A nanobody against ArgG from Acrasis kona

Our target is ArgG from Acrasis kona, and the sequence we work with may be just one domain of the protein. The site is a largely acidic patch formed by strands, their neighbouring loops and part of a helix. The binder is a nanobody, and we number both chains sequentially, without an antibody numbering scheme. Every structure and binding outcome here is computed, not measured.

The target sequence: MTSKERELLRKADGEWEMKDSQGHVSVDFEDNTLSGSINVFNHEGEIADIDHIDTKNNKIHLVVEGVYDEDGMDGKLVLEPHKKDQTYIEGEYDIHDDDIEFDANRVQRYRY

The starting nanobody: QVQLQESGGGSVQAGGSLTLSCAASGYDDGIGTMGWFRQAPGKENEGVAAINTYTGKTTYADSVKGRFTISRDNAKDTVYLRMNSLKPEDTAIYYCASLRYIRRGVYETPYWGQGTQVTVSS

Predicted complex (target, then binder):
Amino acid sequence: MTSKERELLRKADGEWEMKDSQGHVSVDFEDNTLSGSINVFNHEGEIADIDHIDTKNNKIHLVVEGVYDEDGMDGKLVLEPHKKDQTYIEGEYDIHDDDIEFDANRVQRYRY
Amino acid sequence: QVQLQESGGGSVQAGGSLTLSCAASGYDDGIGTMGWFRQAPGKENEGVAAINTYTGKTTYADSVKGRFTISRDNAKDTVYLRMNSLKPEDTAIYYCASLRYIRRGVYETPYWGQGTQVTVSS
Repeated sequence: MTSKERELLRKADGEWEMKDSQGHVSVDFEDNTLSGSINVFNHEGEIADIDHIDTKNNKIHLVVEGVYDEDGMDGKLVLEPHKKDQTYIEGEYDIHDDDIEFDANRVQRYRY
Repeated sequence: QVQLQESGGGSVQAGGSLTLSCAASGYDDGIGTMGWFRQAPGKENEGVAAINTYTGKTTYADSVKGRFTISRDNAKDTVYLRMNSLKPEDTAIYYCASLRYIRRGVYETPYWGQGTQVTVSS
């Protein structure tokens, strides 16, 4: 993992609340390990793997596994952290032939 | 431009071992998932093994499980395929490729190496 890739992943680390009550993204990047989840319009998924990182276009391509109802249901999550505003992220979630574009703001991790 | 270069092919007797290497160059970022594919004469191309270079996760075709091991050296941008207990059926041209995830375990292969011949004689 290059330093540019690590820097981009650190920008995505956090809790993100989508606009218009669409959903939530949780990204935990620690010690070169990425985990997290996404829930958009009740399409819940867990981050399963890093597919590739495109630092030139500021995009992180992730494999996501669905949580409800069927094993082996998986999708693709693309995260695009804002280059200058660390409180803003865009993304695209492709699951079940639904391609959902979203934007979200960083929120504080809340326990309970 | 990403380029993939295989090496380490050759001829061995059945039961022997061989290690293939795939060196990646021309990258701005890490290459992600890399895999080995093979094509024997008169047969379709088949996947052999893959490794995620970010996480070290591996997958194998059933026909090679327990005999082949895929590994990485990220400092050298190189992936290896150690092949043990080789059989005449393993005779093929072996290609390395980068992989991009589409869905449901399906990958596309935007970059390929030129291939290296492995010949296993009885």

At the outset, all three CDR loops reach the target. In CDR1, Asp29 and the backbone of Gly30 sit by the target's helical Glu5. In CDR2, Asn52 and Tyr54 meet the target strand running from Asp49 to Ile53. In CDR3, Arg100, Tyr101 and Arg103 engage the target's His52, Asp51 and Asp97, respectively. Each mutant is built on the best design so far and compared with it.

We begin with Y54F in CDR2, and predicted affinity is lower. Phenylalanine keeps the tyrosine's contacts with the target's Glu5, Ile50, His52 and Ile53, but it has no hydroxyl to hydrogen-bond to Glu5. The binder's Arg103 gains a salt bridge to the target's Asp94, evidently without making up the difference. We can infer that the hydroxyl contributes something beyond the ring.

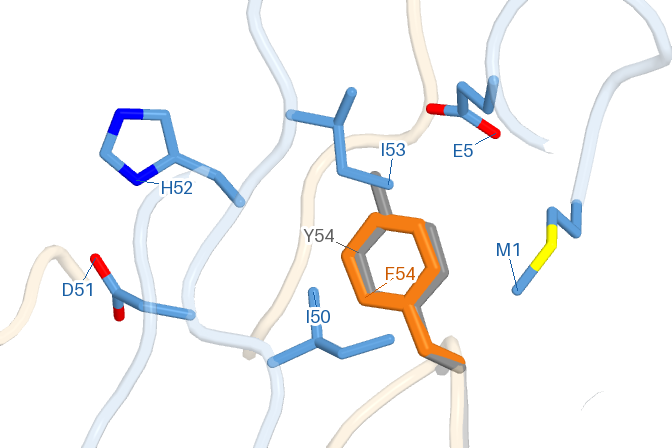
Y54F near the target's Glu5, Ile50, His52 and Ile53, with the old side chain in gray, the new one in orange and target residues in blue. Dashes in these pictures mark polar contacts in a single prediction; some don't hold up in repeat predictions, and the text doesn't count them.

D29Y, in CDR1, comes out behind in the prediction. The aspartate lies close to the target's Glu5 and Asp54, where like charges should repel. Yet it also rests against Glu5, Ile53 and Thr55, and hydrogen-bonds to both the side chain and backbone of that target threonine. The tyrosine mutant cannot be placed reliably, so we can only suppose that those bonds, or the smaller size, outweigh the repulsion.

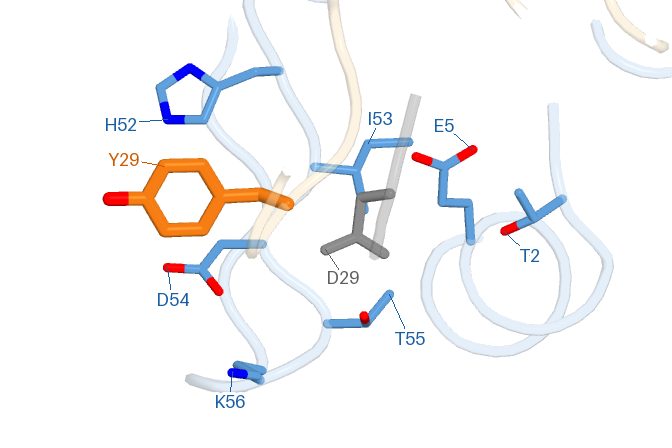
D29Y beside the target's Glu5, Ile53, Asp54 and Thr55.

R103K+P110L, both in CDR3, is predicted to strengthen binding. Arg103 gives up its salt bridge to the target's Asp97, and the lysine finds no lasting partner. Position 110 has none before or after. The gains appear elsewhere: the binder's Asp28 pairs with the target's Lys56, while the binder's Asn52 settles against the target's Asp49 and the binder's Thr55 hydrogen-bonds to it. The loops may be seating differently, though we cannot credit either substitution alone. We carry both forward.

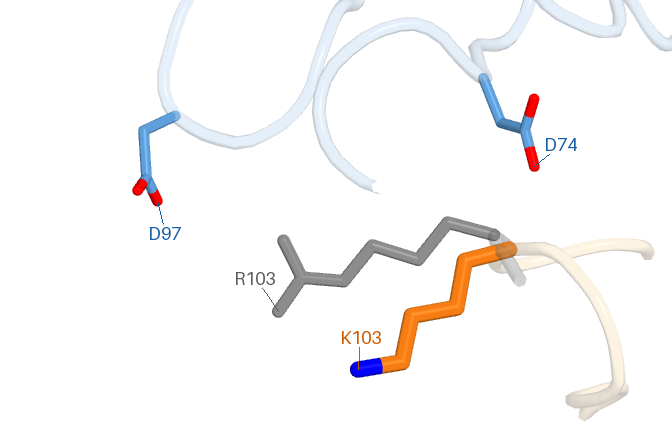
R103K with the target's Asp74 and Asp97.

With R100E+Y101G, predicted affinity is far lower. Arg100 was lying against the target's His52 and hydrogen-bonding to it. Tyr101 covered the target's Asp51, Val63, Gly75 and Lys76, with a backbone hydrogen bond to Asp51. The mutant has no dependable binding position. Reversing a charge beside an acidic surface and removing a large ring could each be costly, and this pair does not separate them.

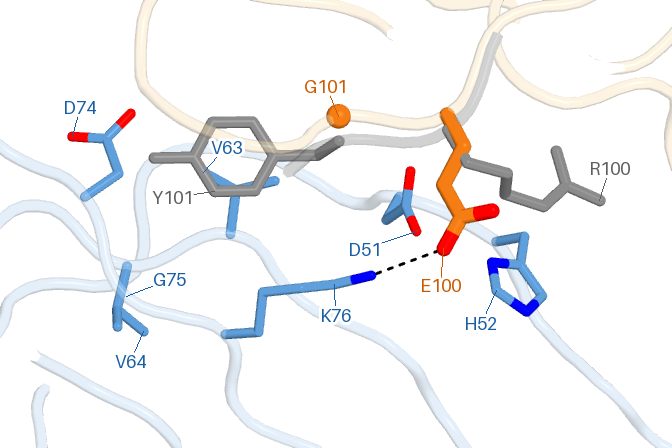
R100E+Y101G among the target's Asp51, His52, Val63, Gly75 and Lys76.

N52K+R100T falls far behind in the prediction. The binder's Asn52 was hydrogen-bonding to the target's Asp49 and the backbone of Ile50, and Arg100 was holding the target's His52. How the mutant would dock is uncertain. Lysine might seem a natural partner for Asp49, but it is longer than asparagine and lacks its amide. The loss of Arg100 could equally be responsible.

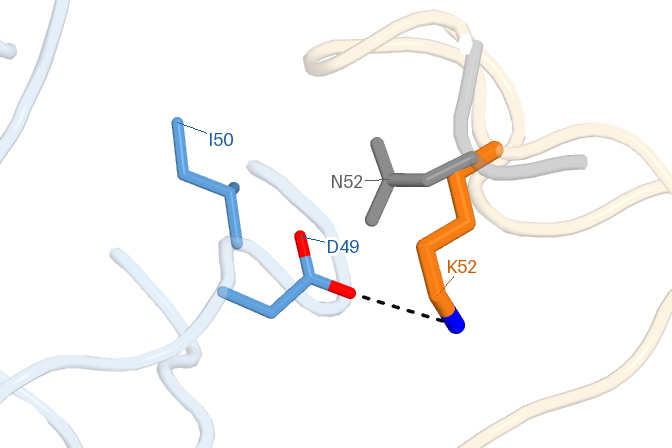
N52K next to the target's Asp49 and Ile50.

N52D on its own is predicted to be very harmful. The prediction no longer settles on a trustworthy complex, although aspartate has nearly the shape of asparagine. It cannot donate hydrogen bonds as the amide does, and it would put a negative charge beside the target's Asp49. So matching the size appears insufficient here.

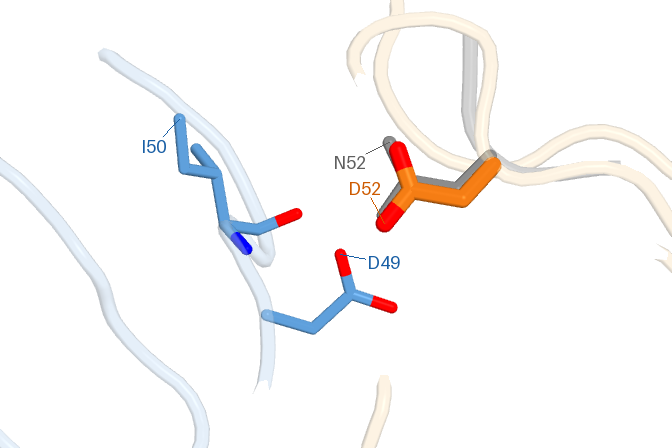
N52D, overlaid on the earlier design's pose, by the target's Asp49 and Ile50.

L99R, in CDR3, comes out ahead in the prediction. Leucine only grazes the target's Asp51, and so does arginine. What changes is the binder's Tyr101, which now hydrogen-bonds to the target's Asp74 and the backbone of Gly75. Perhaps the arginine adjusts the loop, or its charge suits the acidic surroundings; its own contacts do not tell us. It joins the best design so far.

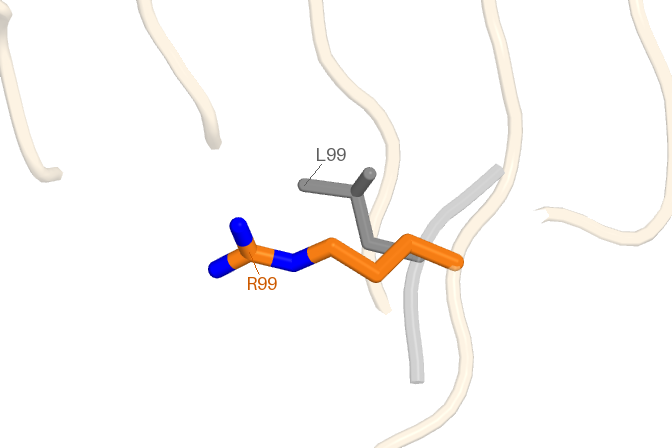
L99R, with no target residue near enough to be drawn.

Y54R+Y101I is predicted to weaken binding sharply. It removes the tyrosine that bonds to the target's Glu5, along with the one that bonds to Asp74 and Gly75, and no convincing docked arrangement remains. Arginine could in principle pair with Glu5, and isoleucine is hydrophobic, but neither offers a flat ring tipped with a hydroxyl. We cannot divide the cost between them.

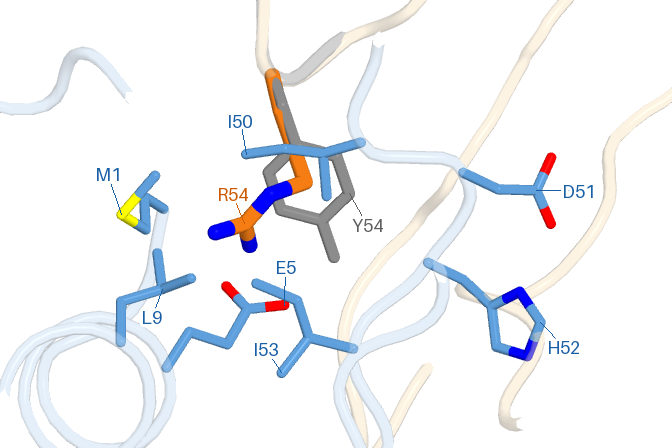
Y54R, superimposed on the earlier design's pose, near the target's Glu5, Ile50, His52 and Ile53.

For Y101F, predicted affinity is lower. The ring still lies against the target's Asp51, Val63, Asp74, Gly75 and Lys76, and the backbone still bonds to Asp51. Only the hydrogen bonds to Asp74 and the Gly75 backbone disappear. That is fairly clean evidence that the hydroxyl matters in the modelled interface.

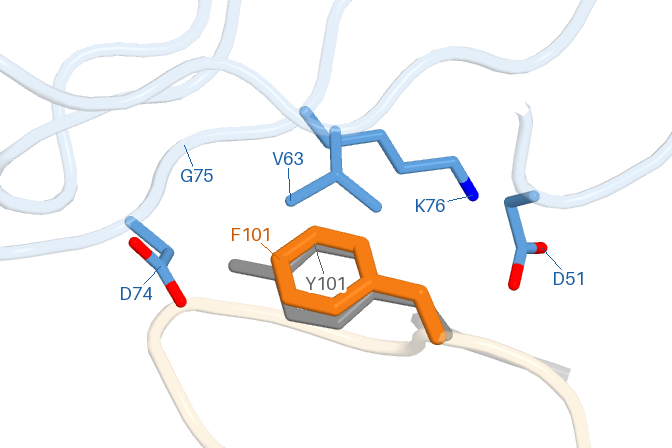
Y101F against the target's Asp51, Val63, Asp74, Gly75 and Lys76.

N52F lands well behind in the prediction. It replaces the amide that bonds to the target's Asp49 and Ile50 backbone with a bulky, nonpolar ring, and the nanobody cannot be positioned with confidence. Together with the aspartate mutant, this suggests that the spot calls for a compact hydrogen-bond donor.

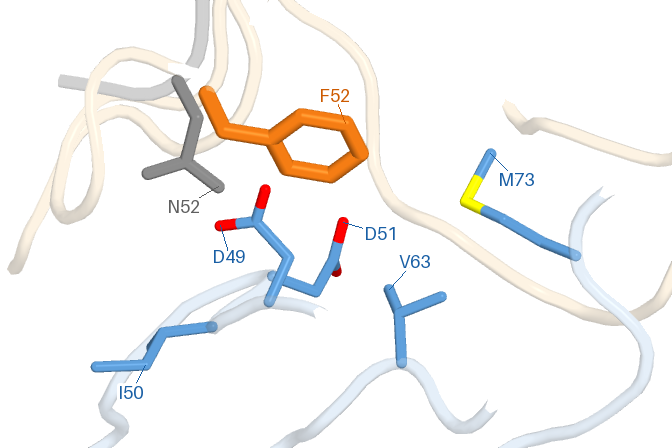
N52F near the target's Asp49, Ile50 and Asp51.

T55N, in CDR2, is predicted to be helpful. Asparagine keeps the hydrogen bond that threonine made to the target's Asp49, and the contacts around it rearrange. The binder's Lys57 gains a salt bridge to Asp49, while the binder's Asn52 lets go of that residue and retains its bond to the Ile50 backbone. The new charge pair plausibly accounts for the gain, and we keep the substitution.

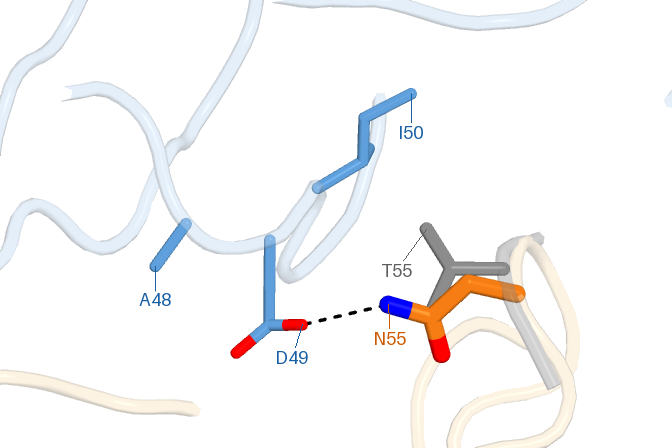
T55N beside the target's Ala48, Asp49 and Ile50.

I102Y, in CDR3, is predicted to weaken binding. Either side chain merely brushes the target's Lys76, but the neighbours suffer. The binder's Tyr101 loses its hydrogen bonds to the target's Asp74 and Gly75, and the binder's Arg104 no longer rests on Asp74. The larger residue probably shifts the loop.

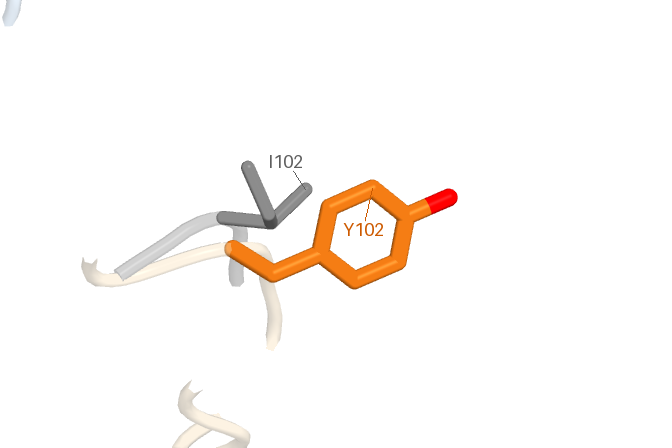
I102Y, with no target residue close enough to appear.

Now N52F returns, this time alongside Asn55, and predicted affinity is much lower. Asn52 here bonds only to the backbone of the target's Ile50, yet replacing it still leaves the complex poorly defined. That backbone bond, or the limited room around it, seems important even when other residues attend to Asp49.

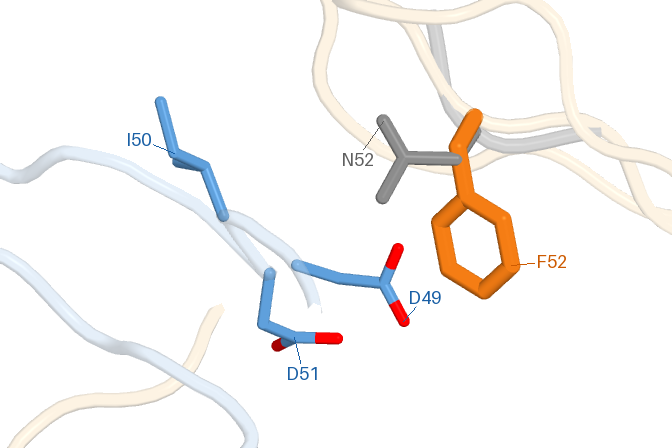
N52F, laid over the earlier design's pose, with the target's Asp49, Ile50 and Asp51.

Y54V+Y101D is predicted to be severely harmful. Valine is too short to reproduce the reach of Tyr54 across the target's Glu5, Ile50 and Ile53. Aspartate would bring a negative charge to where Tyr101 meets the target's Asp51 and Asp74. Either could explain why no reliable binding geometry emerges.

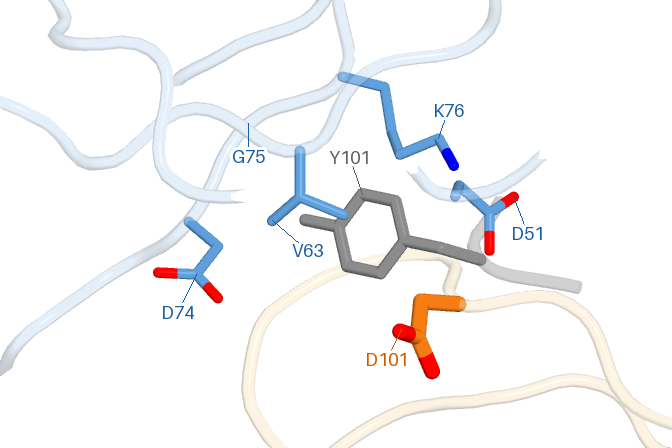
Y101D among the target's Asp51, Val63, Asp74, Gly75 and Lys76.

Y101F, repeated with Asn55 in place, comes out behind in the prediction. As before, the ring contacts and the backbone bond to the target's Asp51 survive, while the bonds to Asp74 and Gly75 go. The preference for the hydroxyl holds in both settings.

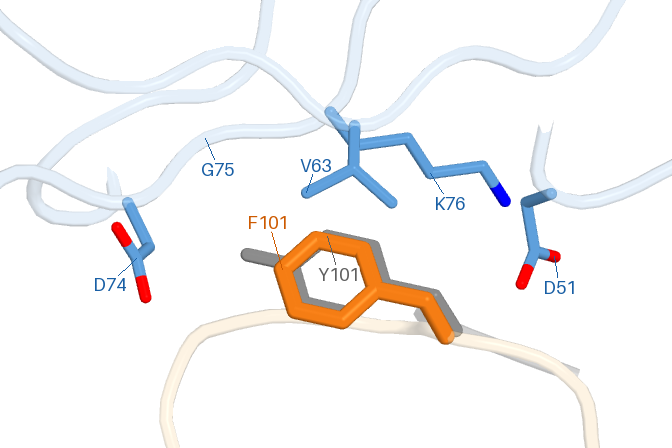
Y101F with the target's Asp51, Val63, Asp74, Gly75 and Lys76.

With I102P, predicted affinity is drastically lower. Ile102 hardly meets the target, apart from a glancing contact with Lys76, yet the proline mutant has no well-supported placement. Proline restricts the backbone and removes its NH, right next to the binder's Tyr101. As with tyrosine at this position, a disturbed loop is a reasonable guess.

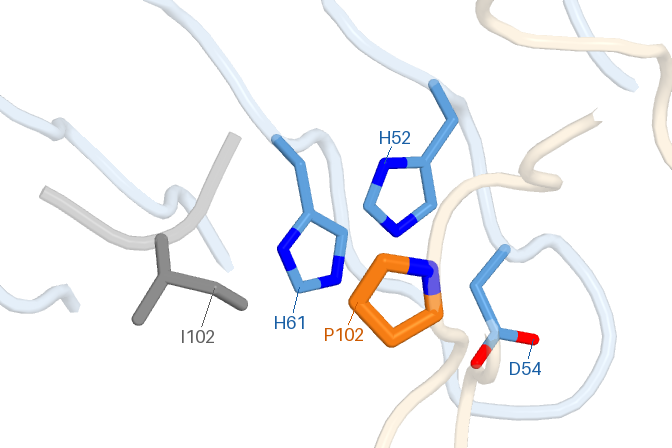
I102P, set onto the earlier design's pose, near the target's His52, Asp54 and His61.

The best design overall carries T55N+L99R+R103K+P110L. It comes out far ahead of the start in the prediction, although confidence in its modelled interface is only moderate.

The final nanobody: QVQLQESGGGSVQAGGSLTLSCAASGYDDGIGTMGWFRQAPGKENEGVAAINTYNGKTTYADSVKGRFTISRDNAKDTVYLRMNSLKPEDTAIYYCASRRYIKRGVYETLYWGQGTQVTVSS

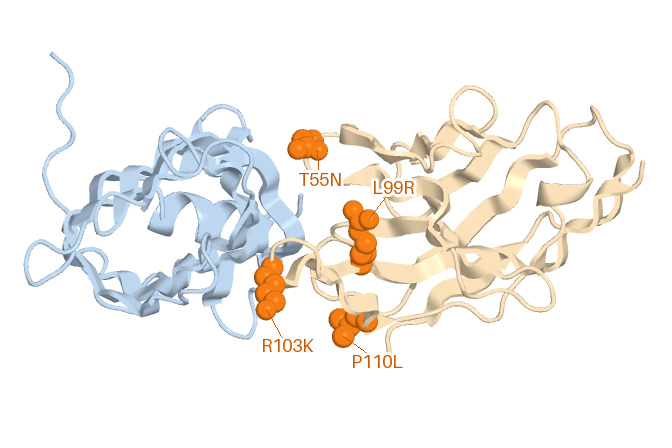
The whole final complex, with the target in pale blue, the binder in pale orange and side chains that differ from the start as orange spheres.

So what does this target want from a binder? The predictions favor tyrosines at binder positions 54 and 101, with rings lying on the target and hydroxyls reaching Glu5 on one side and Asp74 and Gly75 on the other. They favor a small amide at 52 for the target's Ile50 backbone, and asparagine at 55, with Lys57 nearby, for the target's Asp49. Aspartate is preferred over tyrosine at 29, where it bonds to the target's Thr55. The binder's Arg100 lies on the target's His52 and its Arg104 pairs with the target's Asp97, though neither was tested alone.

Just off the interface, the predictions favor arginine at 99 and isoleucine at 102, apparently for how they support Tyr101. Lys103 and Leu110 are supported only as a pair. What they argue against is removing either tyrosine hydroxyl, putting an acid or a bulky ring at 52, and placing tyrosine or proline at 102.